Researcher: What is the target, and what am I looking at? I have these two sequences.
Target: MDKSEVIGLIKKDKKRLTKAKLLIIDYFEDNTDFVDVNTVCEFIGSFADVTTIYRNLEYLEQIGYLELYMRDDKRWYRKKEDYEAHEHYITCKICGKKELLHFCPFTNLENKDIKDFDVKEHIFELIGICNSCRNNKNEK
Starting antibody, VH then VL: VH: EVQLQQSGPELVKPGASVKMSCKASGYTSDRTFMNWVKQSHGKSLEWIGRIYPSLEFVFYNQKFKGKATLTVDKSSRTAHMELRSLTSADSALYFCVRSSPGRPVVLLYWGQGTTVTVSS VL: DILLTQSPAILSVSPGERVSFSCRASQSVGSSLHWYQQRTNGSPRLVIKYANTLDSGIPSRFSGSGSGTDFTLSINSVESEDIADYYCQQSGNTPYTFGGGTKLEIK

Predicted structure:
């Protein structure tokens, strides 16, 4: 779902295009990683309070623009991707360097291994240590 | 890499206004905040505010509301700051600072600064 | 506004020594504290972001630690190119604020 599609859905739901909604949408158009709510609050600043930001993130997830992942007792959001069009990354936990994975594990998953669910989405990311950061560790 | 080129030094009289510019070279996104920072007497740093060029939303430090006006010309990728009603307290070095992508609070790319001297 | 107090005002050390810069916040900023280096006649340069994360291109002799109100920037073996003023900056609350700086000198 692109920016114009999500704006169309908001209007169809008869919701206001607030500064907070526009800033959140622009943030996730350029930032494809999972981010916690605190990072979104840093981006929004004083244009909305924390309660409004939580409500907007929840709404954007409900209409299918964002996807939610629960990790470390935090809510993490990213732009929801179509399985056929999305990309997966490995991230260095020390420096934050990201590299594209050239595969999606869902495309190799047989649905018969998941019997009681209709899989609508998946979340997959690798976390490691890049060679640069690993070499610095090994030298000391 | 992003380089920020700021306009040259300004010598101005009390009560006047000055408008300085900050132009980005290299690849930049209009979805990244441009910040402005004042440095007085070579040490004291103060955050003035930031502008989000894509939507032209501005947030000011309350201390600088009415003193500073932040604008952007998206076609030329040039940010501007106007200071009005200048006094000797406004004599300082003014930086434009582009935030890190995705992390607007991380002040990553700094311009060289524009010196403003307000002389009586 | 959150007050950041840096101490000491001046650090004088010999080449190769370890040095530590202190920054104390008047209230908690979590991990939203960043460190900058400014050489004479230069612009500030990001060194450490989010208390402990080294920025790209910064030498590994630099490190950061702390959370909440007490933060430390360290250089484990000072080099002559490290002569500069060092500033902390918080982003936990608006307006963002800076510390008063610590000058590093080499004896």
């Amino acid at each position: 779902m692109d920016k114009s599609e999500v704006i169309g859905l908001i209007k169809k739901d008869k919701k206001r295009l607030t500064k907070a909604k526009l800033l959140i949408i622009d943030y996730f158009e350029d930032n494809t990683d999972f981010v916690d709510v605190n990072t979104v609050c840093e981006f929004i600043g004083s244009f909305a309070d924390v309660t409004t930001i939580y409500r907007n993130l929840e709404y954007l997830e409900q209409i299918g623009y964002l996807e939610l992942y629960m990790r470390d007792d935090k809510r993490w959001y990213r732009k929801k991707e179509d399985y056929e069009a999305h990309e997966h990354y490995i991230t260095c936990k020390i420096c934050g360097k990201k590299e594209l994975l050239h595969f999606c594990p869902f495309t190799n998953l047989e649905n018969k291994d998941i019997k009681d669910f209709d899989v609508k989405e998946h979340i997959f990311e690798l976390i490691g240590i890049c060679n640069s950061c690993r070499n610095n560790k090994n030298e000391k | 890499e992003v380089q920020l080129q700021q306009s040259g030094p300004e010598l101005v009289k009390p009560g006047a206004s000055v408008k300085m510019s900050c132009k980005a070279s290299g690849y930049t996104s209009d979805r990244t905040f441009m910040n402005w920072v004042k440095q007085s007497h070579g040490k004291s740093l103060e955050w003035i505010g930031r502008i989000y060029p894509s939507l032209e939303f501005v947030f000011y430090n309350q201390k600088f509301k009415g003193k500073a006006t932040l604008t952007v010309d998206k076609s030329s990728r040039t940010a501007h700051m106007e200071l009005r009603s200048l006094t000797s307290a406004d004599s300082a070095l003014y930086f434009c600072v582009r935030s890190s992508p995705g992390r607007p609070v991380v002040l990553l790319y700094w311009g060289q600064g524009t010196t403003v001297t307000v002389s009586s | 506004d959150i007050l950041l107090t840096q101490s000491p005002a001046i650090l004088s050390v010999s080449p190769g020594e370890r040095v530590s810069f202190s920054c104390r916040a008047s209230q908690s900023v979590g991990s939203s504290l960043h460190w900058y280096q400014q050489r004479t006649n230069g612009s500030p340069r990001l060194v450490i972001k989010y208390a402990n994360t080294l920025d790209s291109g910064i030498p590994s002799r630099f490190s950061g630690s702390g959370s909440g109100t007490d933060f430390t920037l360290s250089i484990n073996s000072v080099e002559s190119e490290d002569i500069a003023d060092y500033y902390c900056q918080q982003s936990g609350n608006t307006p963002y604020t800076f510390g008063g700086g610590t000058k590093l000198e080499i004896k």

Modeller: The target is a transcriptional repressor from Criibacterium bergeronii, perhaps only one domain of it. Every structure and outcome here is a model's computed judgement of the interface, not a laboratory measurement. Residues are numbered sequentially along each chain.

The site mixes greasy target residues (L22, L23, F43, F47) with acidic ones (D26, D30, E42), plus K3, K19 and the polar N31 and S46. In the starting model, VH supplies most of the contacts: R31 pairs with D26 and D30, and F33, Y52, L55, F57 and F59 cover the greasy part. VL adds Y50, hydrogen-bonded to E42.

Researcher: Trial 1 is VH G102N, in CDR-H3. G102 makes a hydrogen bond to target N31 through its own backbone. Should I prioritize G102N when choosing which binders to make?

Modeller: Yes, prioritize it; predicted binding rises, and this becomes the reference. N102 still hydrogen-bonds to N31 and now also packs against it. The likely reason is that asparagine brings a polar side chain where glycine has none.

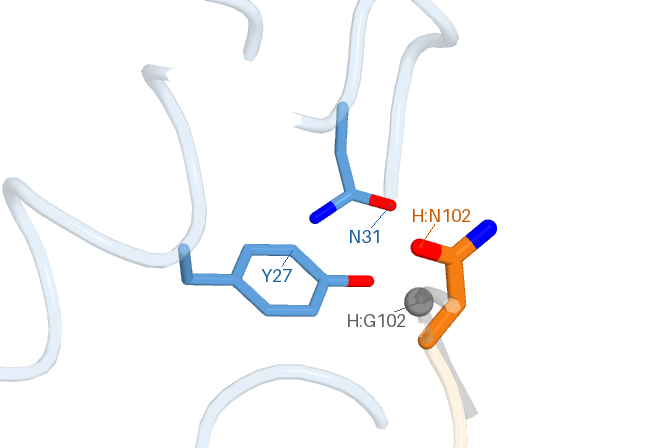
Close-up of VH G102N with target Y27 and N31; the old side chain is gray, the new one orange and the target's residues blue. Throughout, dashed lines are the polar contacts of just the one model drawn; some don't hold up in repeat predictions, and the text doesn't count them.

Researcher: Trial 2 joins VH S100H and P101K, also in CDR-H3. Neither old residue has a steady target contact. Does the pair favour binding or disfavour it?

Modeller: It favours it, by prediction, and both substitutions are carried forward. K101 now lies against target D30, and its positive charge plausibly suits that acidic residue. H100 still touches nothing steadily, but the two were not tested apart.

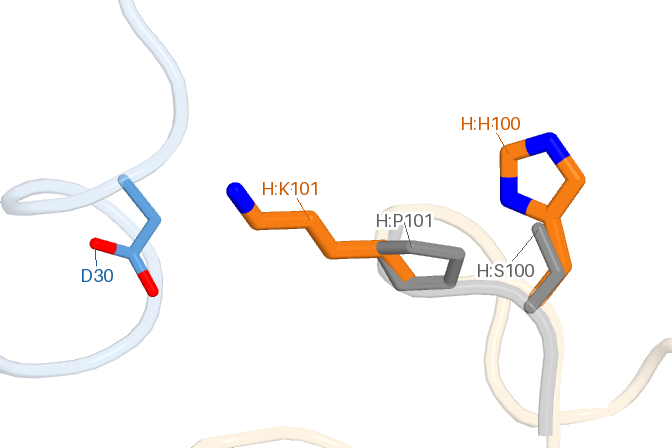
Close-up of VH S100H and P101K, with target D30 drawn.

Researcher: Trial 3 combines VH L55Y, in CDR-H2, with VH N102L. L55 packs on target L22; N102 has the N31 contacts from trial 1. Please excuse the basic question, but what does this do to affinity for the target?

Modeller: It raises it, and by a large margin in the predictions. This is the new reference. Y55 keeps the L22 contact, adds packing on D26 and hydrogen-bonds to K3 and D26. L102 gives up the hydrogen bond to N31 but packs on Y27 and N31. A tyrosine can pack and hydrogen-bond at once, which may help at a spot with both greasy and charged neighbours. How the gain divides between the two is unknown.

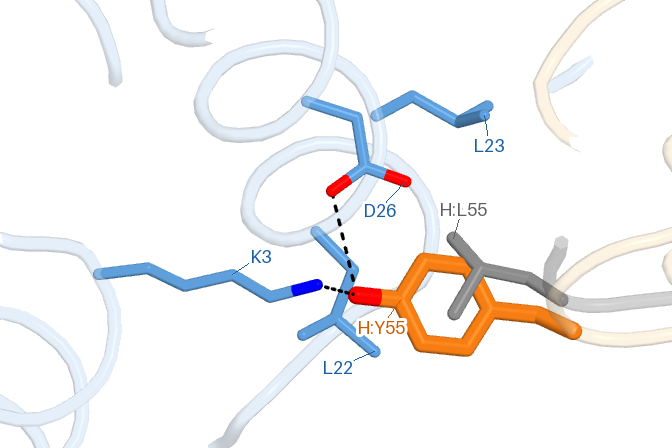
Close-up of VH L55Y with target K3, L22, L23 and D26.

Researcher: Trial 4 has three substitutions: VH F33Y in CDR-H1, and VL S91G and T94D in CDR-L3. F33 packs on target F43 and F47, S91 has no steady contact, and T94 packs on and hydrogen-bonds to S46. I am working through a panel of designs and would really appreciate your view: does this set make the binder stick better to the target?

Modeller: Yes, predicted binding improves, and all three join the reference. Y33 keeps both phenylalanine contacts and its side chain gains a hydrogen bond to the backbone of F43. D94 keeps its S46 contacts and adds a hydrogen bond to that residue's backbone. G91 remains without a steady contact. The extra polar contacts are a reasonable explanation, though no single substitution can take the credit.

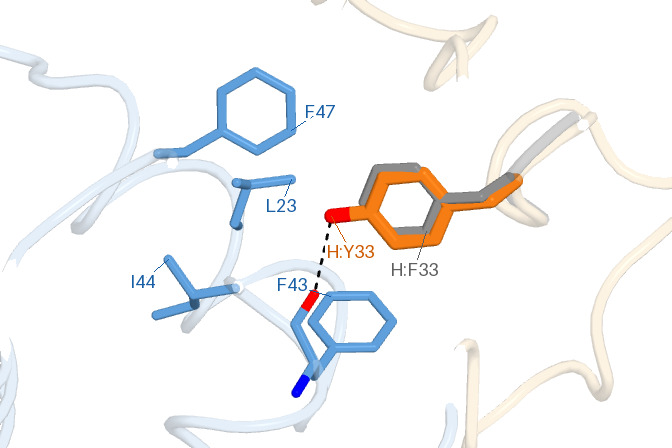
Close-up of VH F33Y with target L23, F43, I44 and F47.

Researcher: Trial 5 is VH F59M alone, in CDR-H2. F59 packs on target S46 and F47. If F59M went into the binder, would the complex with the target be more or less stable?

Modeller: About equally stable, as modelled, so the reference stays as it was. M59 packs on the same two residues. Methionine is also sizeable and greasy, which probably explains why it can stand in here.

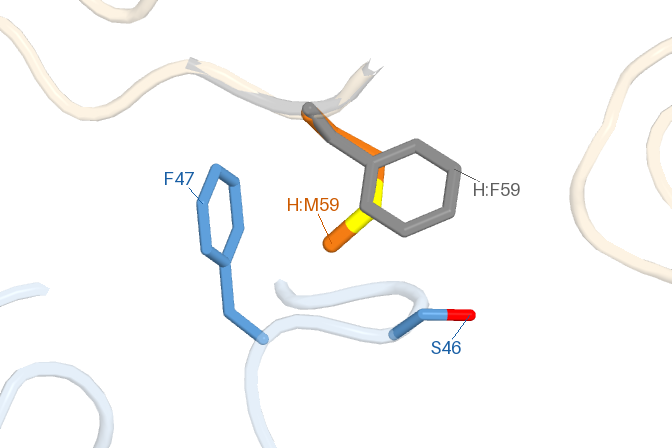
Close-up of VH F59M with target S46 and F47.

Researcher: Trial 6 pairs VH Y33T with VL D94E. Y33 packs on target F43 and F47 and bonds to the F43 backbone; D94 holds S46. Does the pair leave binding intact?

Modeller: No, it impairs predicted binding severely, and the reference is unchanged. T33 has no steady contact, and VH R31 loses its salt bridge with D26. E94 keeps the S46 contacts and adds packing on G45. That points towards Y33T, since threonine is small and has no ring, but the pair was not separated.

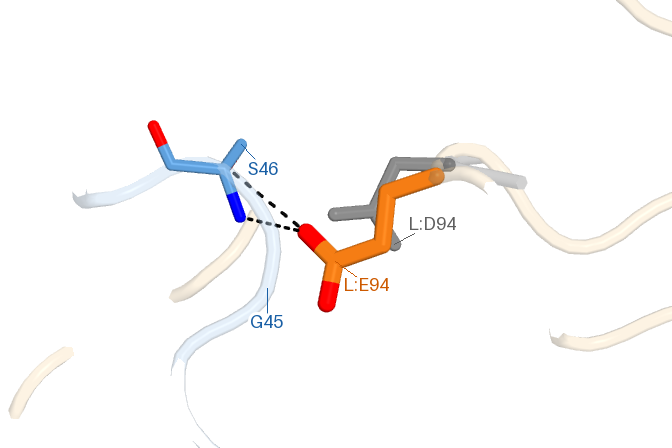
Close-up of VL D94E with target G45 and S46.

Researcher: Trial 7 changes two CDR-H2 residues, VH R50T and Y52Q. R50 only grazes target I44 to F47, while Y52 packs on L23, D26 and F43 and hydrogen-bonds to D26. Should I prioritize this pair?

Modeller: No, deprioritize it; predicted binding falls sharply, and the reference stands. The model gives no reliable placement for the variant, so new contacts can't be read. One plausible factor is that glutamine lacks the aromatic ring Y52 sets among those residues.

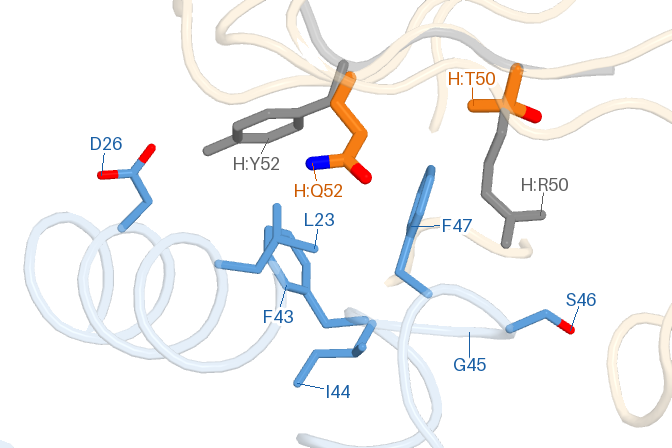
Close-up of VH R50T and Y52Q, the variant laid onto the earlier design's pose, with target L23, D26, F43, I44, G45, S46 and F47.

Researcher: Trial 8 combines VH R103S in CDR-H3, VL S32D in CDR-L1 and VL Y50T in CDR-L2. R103 packs on target T39 and forms a salt bridge with E42; S32 has no steady contact; Y50 packs on and hydrogen-bonds to E42. Does the set favour binding or disfavour it?

Modeller: It disfavours it, plainly though not drastically, in the predictions. The reference remains. S103 and T50 make no steady contact, and D32 brings a negative charge close to E42, which is also negative. Losing one favourable charge pairing and adding a repulsive one could account for the drop, but the shares are unresolved.

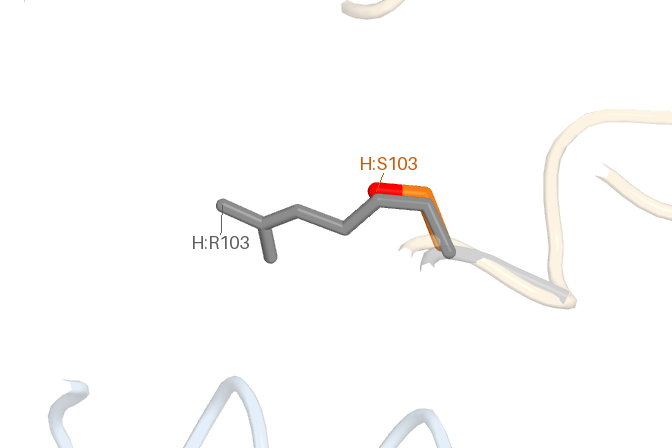
Close-up of VH R103S, the old binder laid onto the new pose; no target residue is close enough to be drawn.

Researcher: Trial 9 has VH Y52V, Y55Q and R103N. Y52 sits among target L23, D26 and F43, Y55 reaches K3, L22 and D26, and R103 pairs with E42. What does this do to affinity for the target?

Modeller: It reduces it greatly, by prediction; the reference is kept. Again there is no trustworthy pose to inspect. The set removes two aromatic rings and a positive charge, any of which might matter.

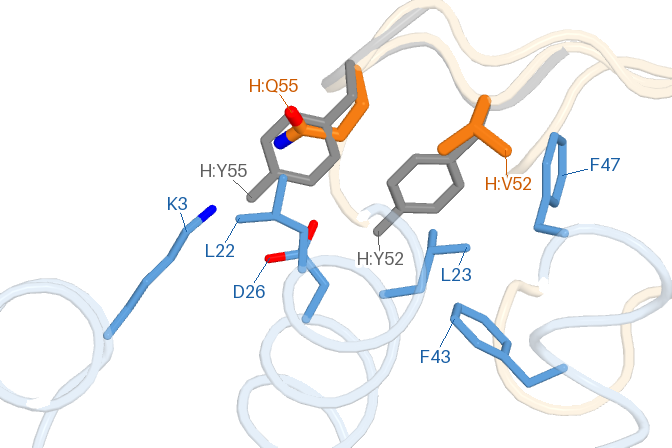
Close-up of VH Y52V and Y55Q, the variant laid onto the earlier design's pose, with target K3, L22, L23, D26, F43 and F47.

Researcher: Trial 10 is VH Y33N, Y55R and F57L. Y33 contacts target F43 and F47, Y55 contacts K3, L22 and D26, and F57 packs on K19, L23 and F47. Does this set make the binder stick better to the target?

Modeller: No, it makes predicted binding much worse, so the reference holds. The variant's position is too uncertain to describe contacts. All three lose an aromatic ring, and R55 would put a positive charge where Y55 meets the like-charged K3. Which one does the damage is open.

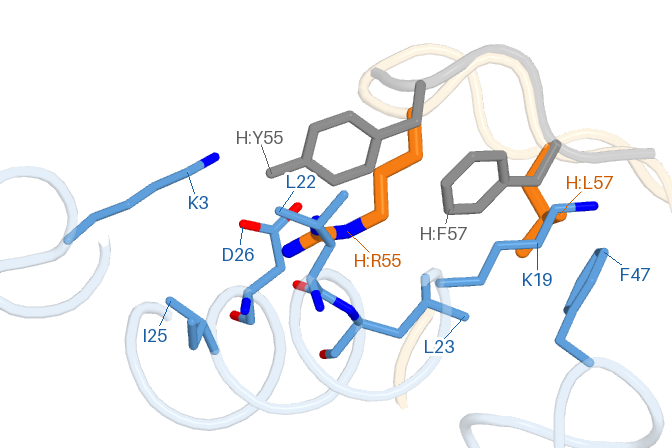
Close-up of VH Y55R and F57L, the variant laid onto the earlier design's pose, with target K3, K19, L22, L23, I25, D26 and F47.

Researcher: Trial 11 puts VH Y52Q with VH P104A and VL D94A. Y52 has its L23, D26 and F43 contacts, P104 packs on target F43, and D94 holds S46. Would the complex be more or less stable?

Modeller: Much less stable, as predicted, and the reference carries on. No dependable interface emerges. Alanine at VL 94 cannot make the side-chain hydrogen bonds aspartate makes, and Y52Q again removes a ring, but the three effects are entangled.

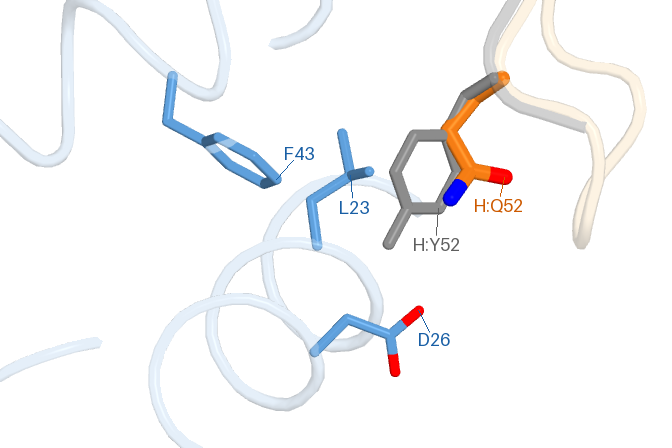
Close-up of VH Y52Q, the variant laid onto the earlier design's pose, with target L23, D26 and F43.

Researcher: Trial 12 is VH Y52W with VH Y55P. The old tyrosines both pack on and hydrogen-bond to target D26; Y52 also packs on L23 and F43, and Y55 also reaches K3 and L22. Does the pair leave binding intact?

Modeller: No, predicted binding is badly impaired, and the reference is retained. The model can't place this variant with confidence either. Tryptophan keeps an aromatic ring but is bulkier, while proline has no side-chain group for hydrogen bonding. Either could be at fault.

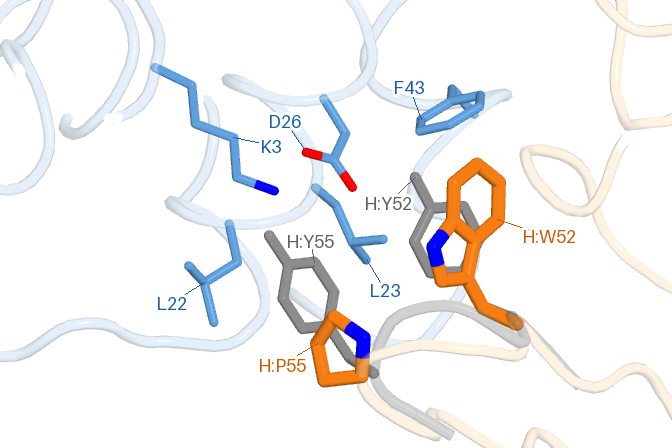
Close-up of VH Y52W and Y55P, the variant laid onto the earlier design's pose, with target K3, L22, L23, D26 and F43.

Researcher: Trial 13 is VL Y50H alone. Y50 packs on and hydrogen-bonds to target E42. Should I prioritize Y50H?

Modeller: No particular reason; predicted binding is unchanged, and so is the reference. H50 makes no steady contact, but VH R103 now packs on E42 as well as pairing with it. That may compensate for the loss.

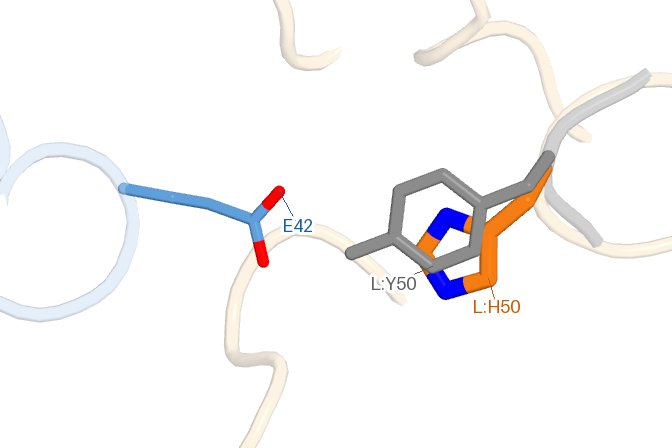
Close-up of VL Y50H with target E42.

Researcher: Trial 14 is VH F57I alone. F57 packs on target K19, L23 and F47. Does F57I favour binding or disfavour it?

Modeller: It disfavours it, clearly but not drastically, in the model's view. The reference stays. I57 still packs on the same three residues, though Y33 loses its contact with F47. Isoleucine is greasy but smaller and not aromatic, so it may fill the space less well.

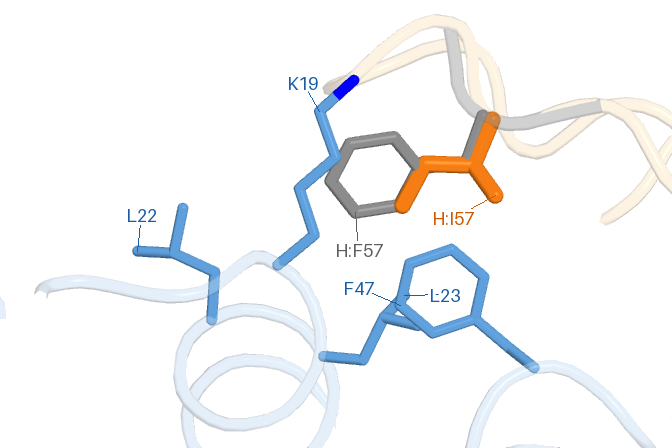
Close-up of VH F57I with target K19, L22, L23 and F47.

Researcher: Trial 15 joins VH Y55V, VH F59T and VL Y50M. Y55 contacts target K3, L22 and D26, F59 packs on S46 and F47, and Y50 contacts E42. What does this do to affinity for the target?

Modeller: It reduces it heavily, by prediction, leaving the reference in place. No pose is firm enough to interpret. Valine cannot make tyrosine's side-chain hydrogen bonds, which is one possible cause among three substitutions.

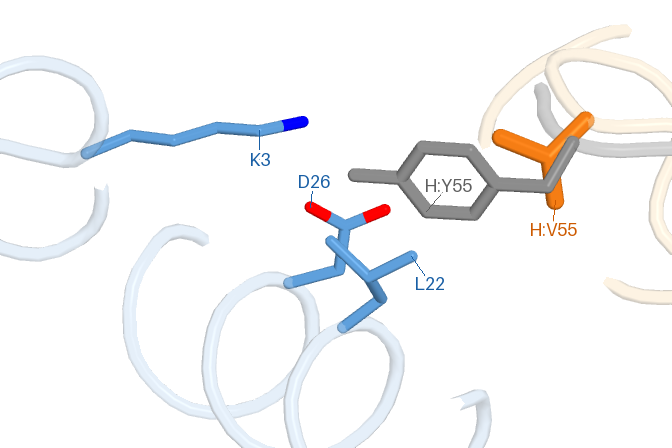
Close-up of VH Y55V, the variant laid onto the earlier design's pose, with target K3, L22 and D26.

Researcher: So which design is best overall?

Modeller: The reference set in trial 4, predicted to bind far better than the start. It carries VH F33Y, L55Y, S100H, P101K and G102L, with VL S91G and T94D.
Final design, VH then VL: VH: EVQLQQSGPELVKPGASVKMSCKASGYTSDRTYMNWVKQSHGKSLEWIGRIYPSYEFVFYNQKFKGKATLTVDKSSRTAHMELRSLTSADSALYFCVRSHKLRPVVLLYWGQGTTVTVSS VL: DILLTQSPAILSVSPGERVSFSCRASQSVGSSLHWYQQRTNGSPRLVIKYANTLDSGIPSRFSGSGSGTDFTLSINSVESEDIADYYCQQGGNDPYTFGGGTKLEIK

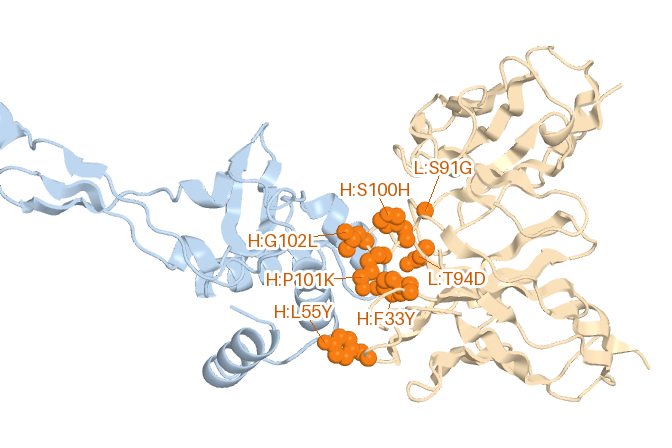
The whole final complex, target pale blue and binder pale orange, with the side chains that differ from the start as orange spheres.

Researcher: What does this target want from a binder?

Modeller: The predictions favor an aromatic, mostly VH surface with charges matched to the target's. At VH 52 and 55, keep tyrosine: it packs and hydrogen-bonds around D26, and every replacement tried fails badly, though always alongside other substitutions. At VH 33, tyrosine suits F43 and F47; threonine and asparagine appear only in failing combinations. At VH 57, keep phenylalanine, since isoleucine alone costs binding. VH 59 is more forgiving: methionine serves as well as phenylalanine, while threonine is untested by itself.

For the acidic residues, keep positive side chains: R31 for D26 and D30, K101 for D30, and R103 for E42. The support for R103 comes only from combined trials. Leucine at VH 102 fits beside Y27 and N31. On VL, an acidic residue at 94 suits S46, and position 50 tolerates histidine. Avoid stripping rings from the VH centre, and be wary of adding negative charge near E42.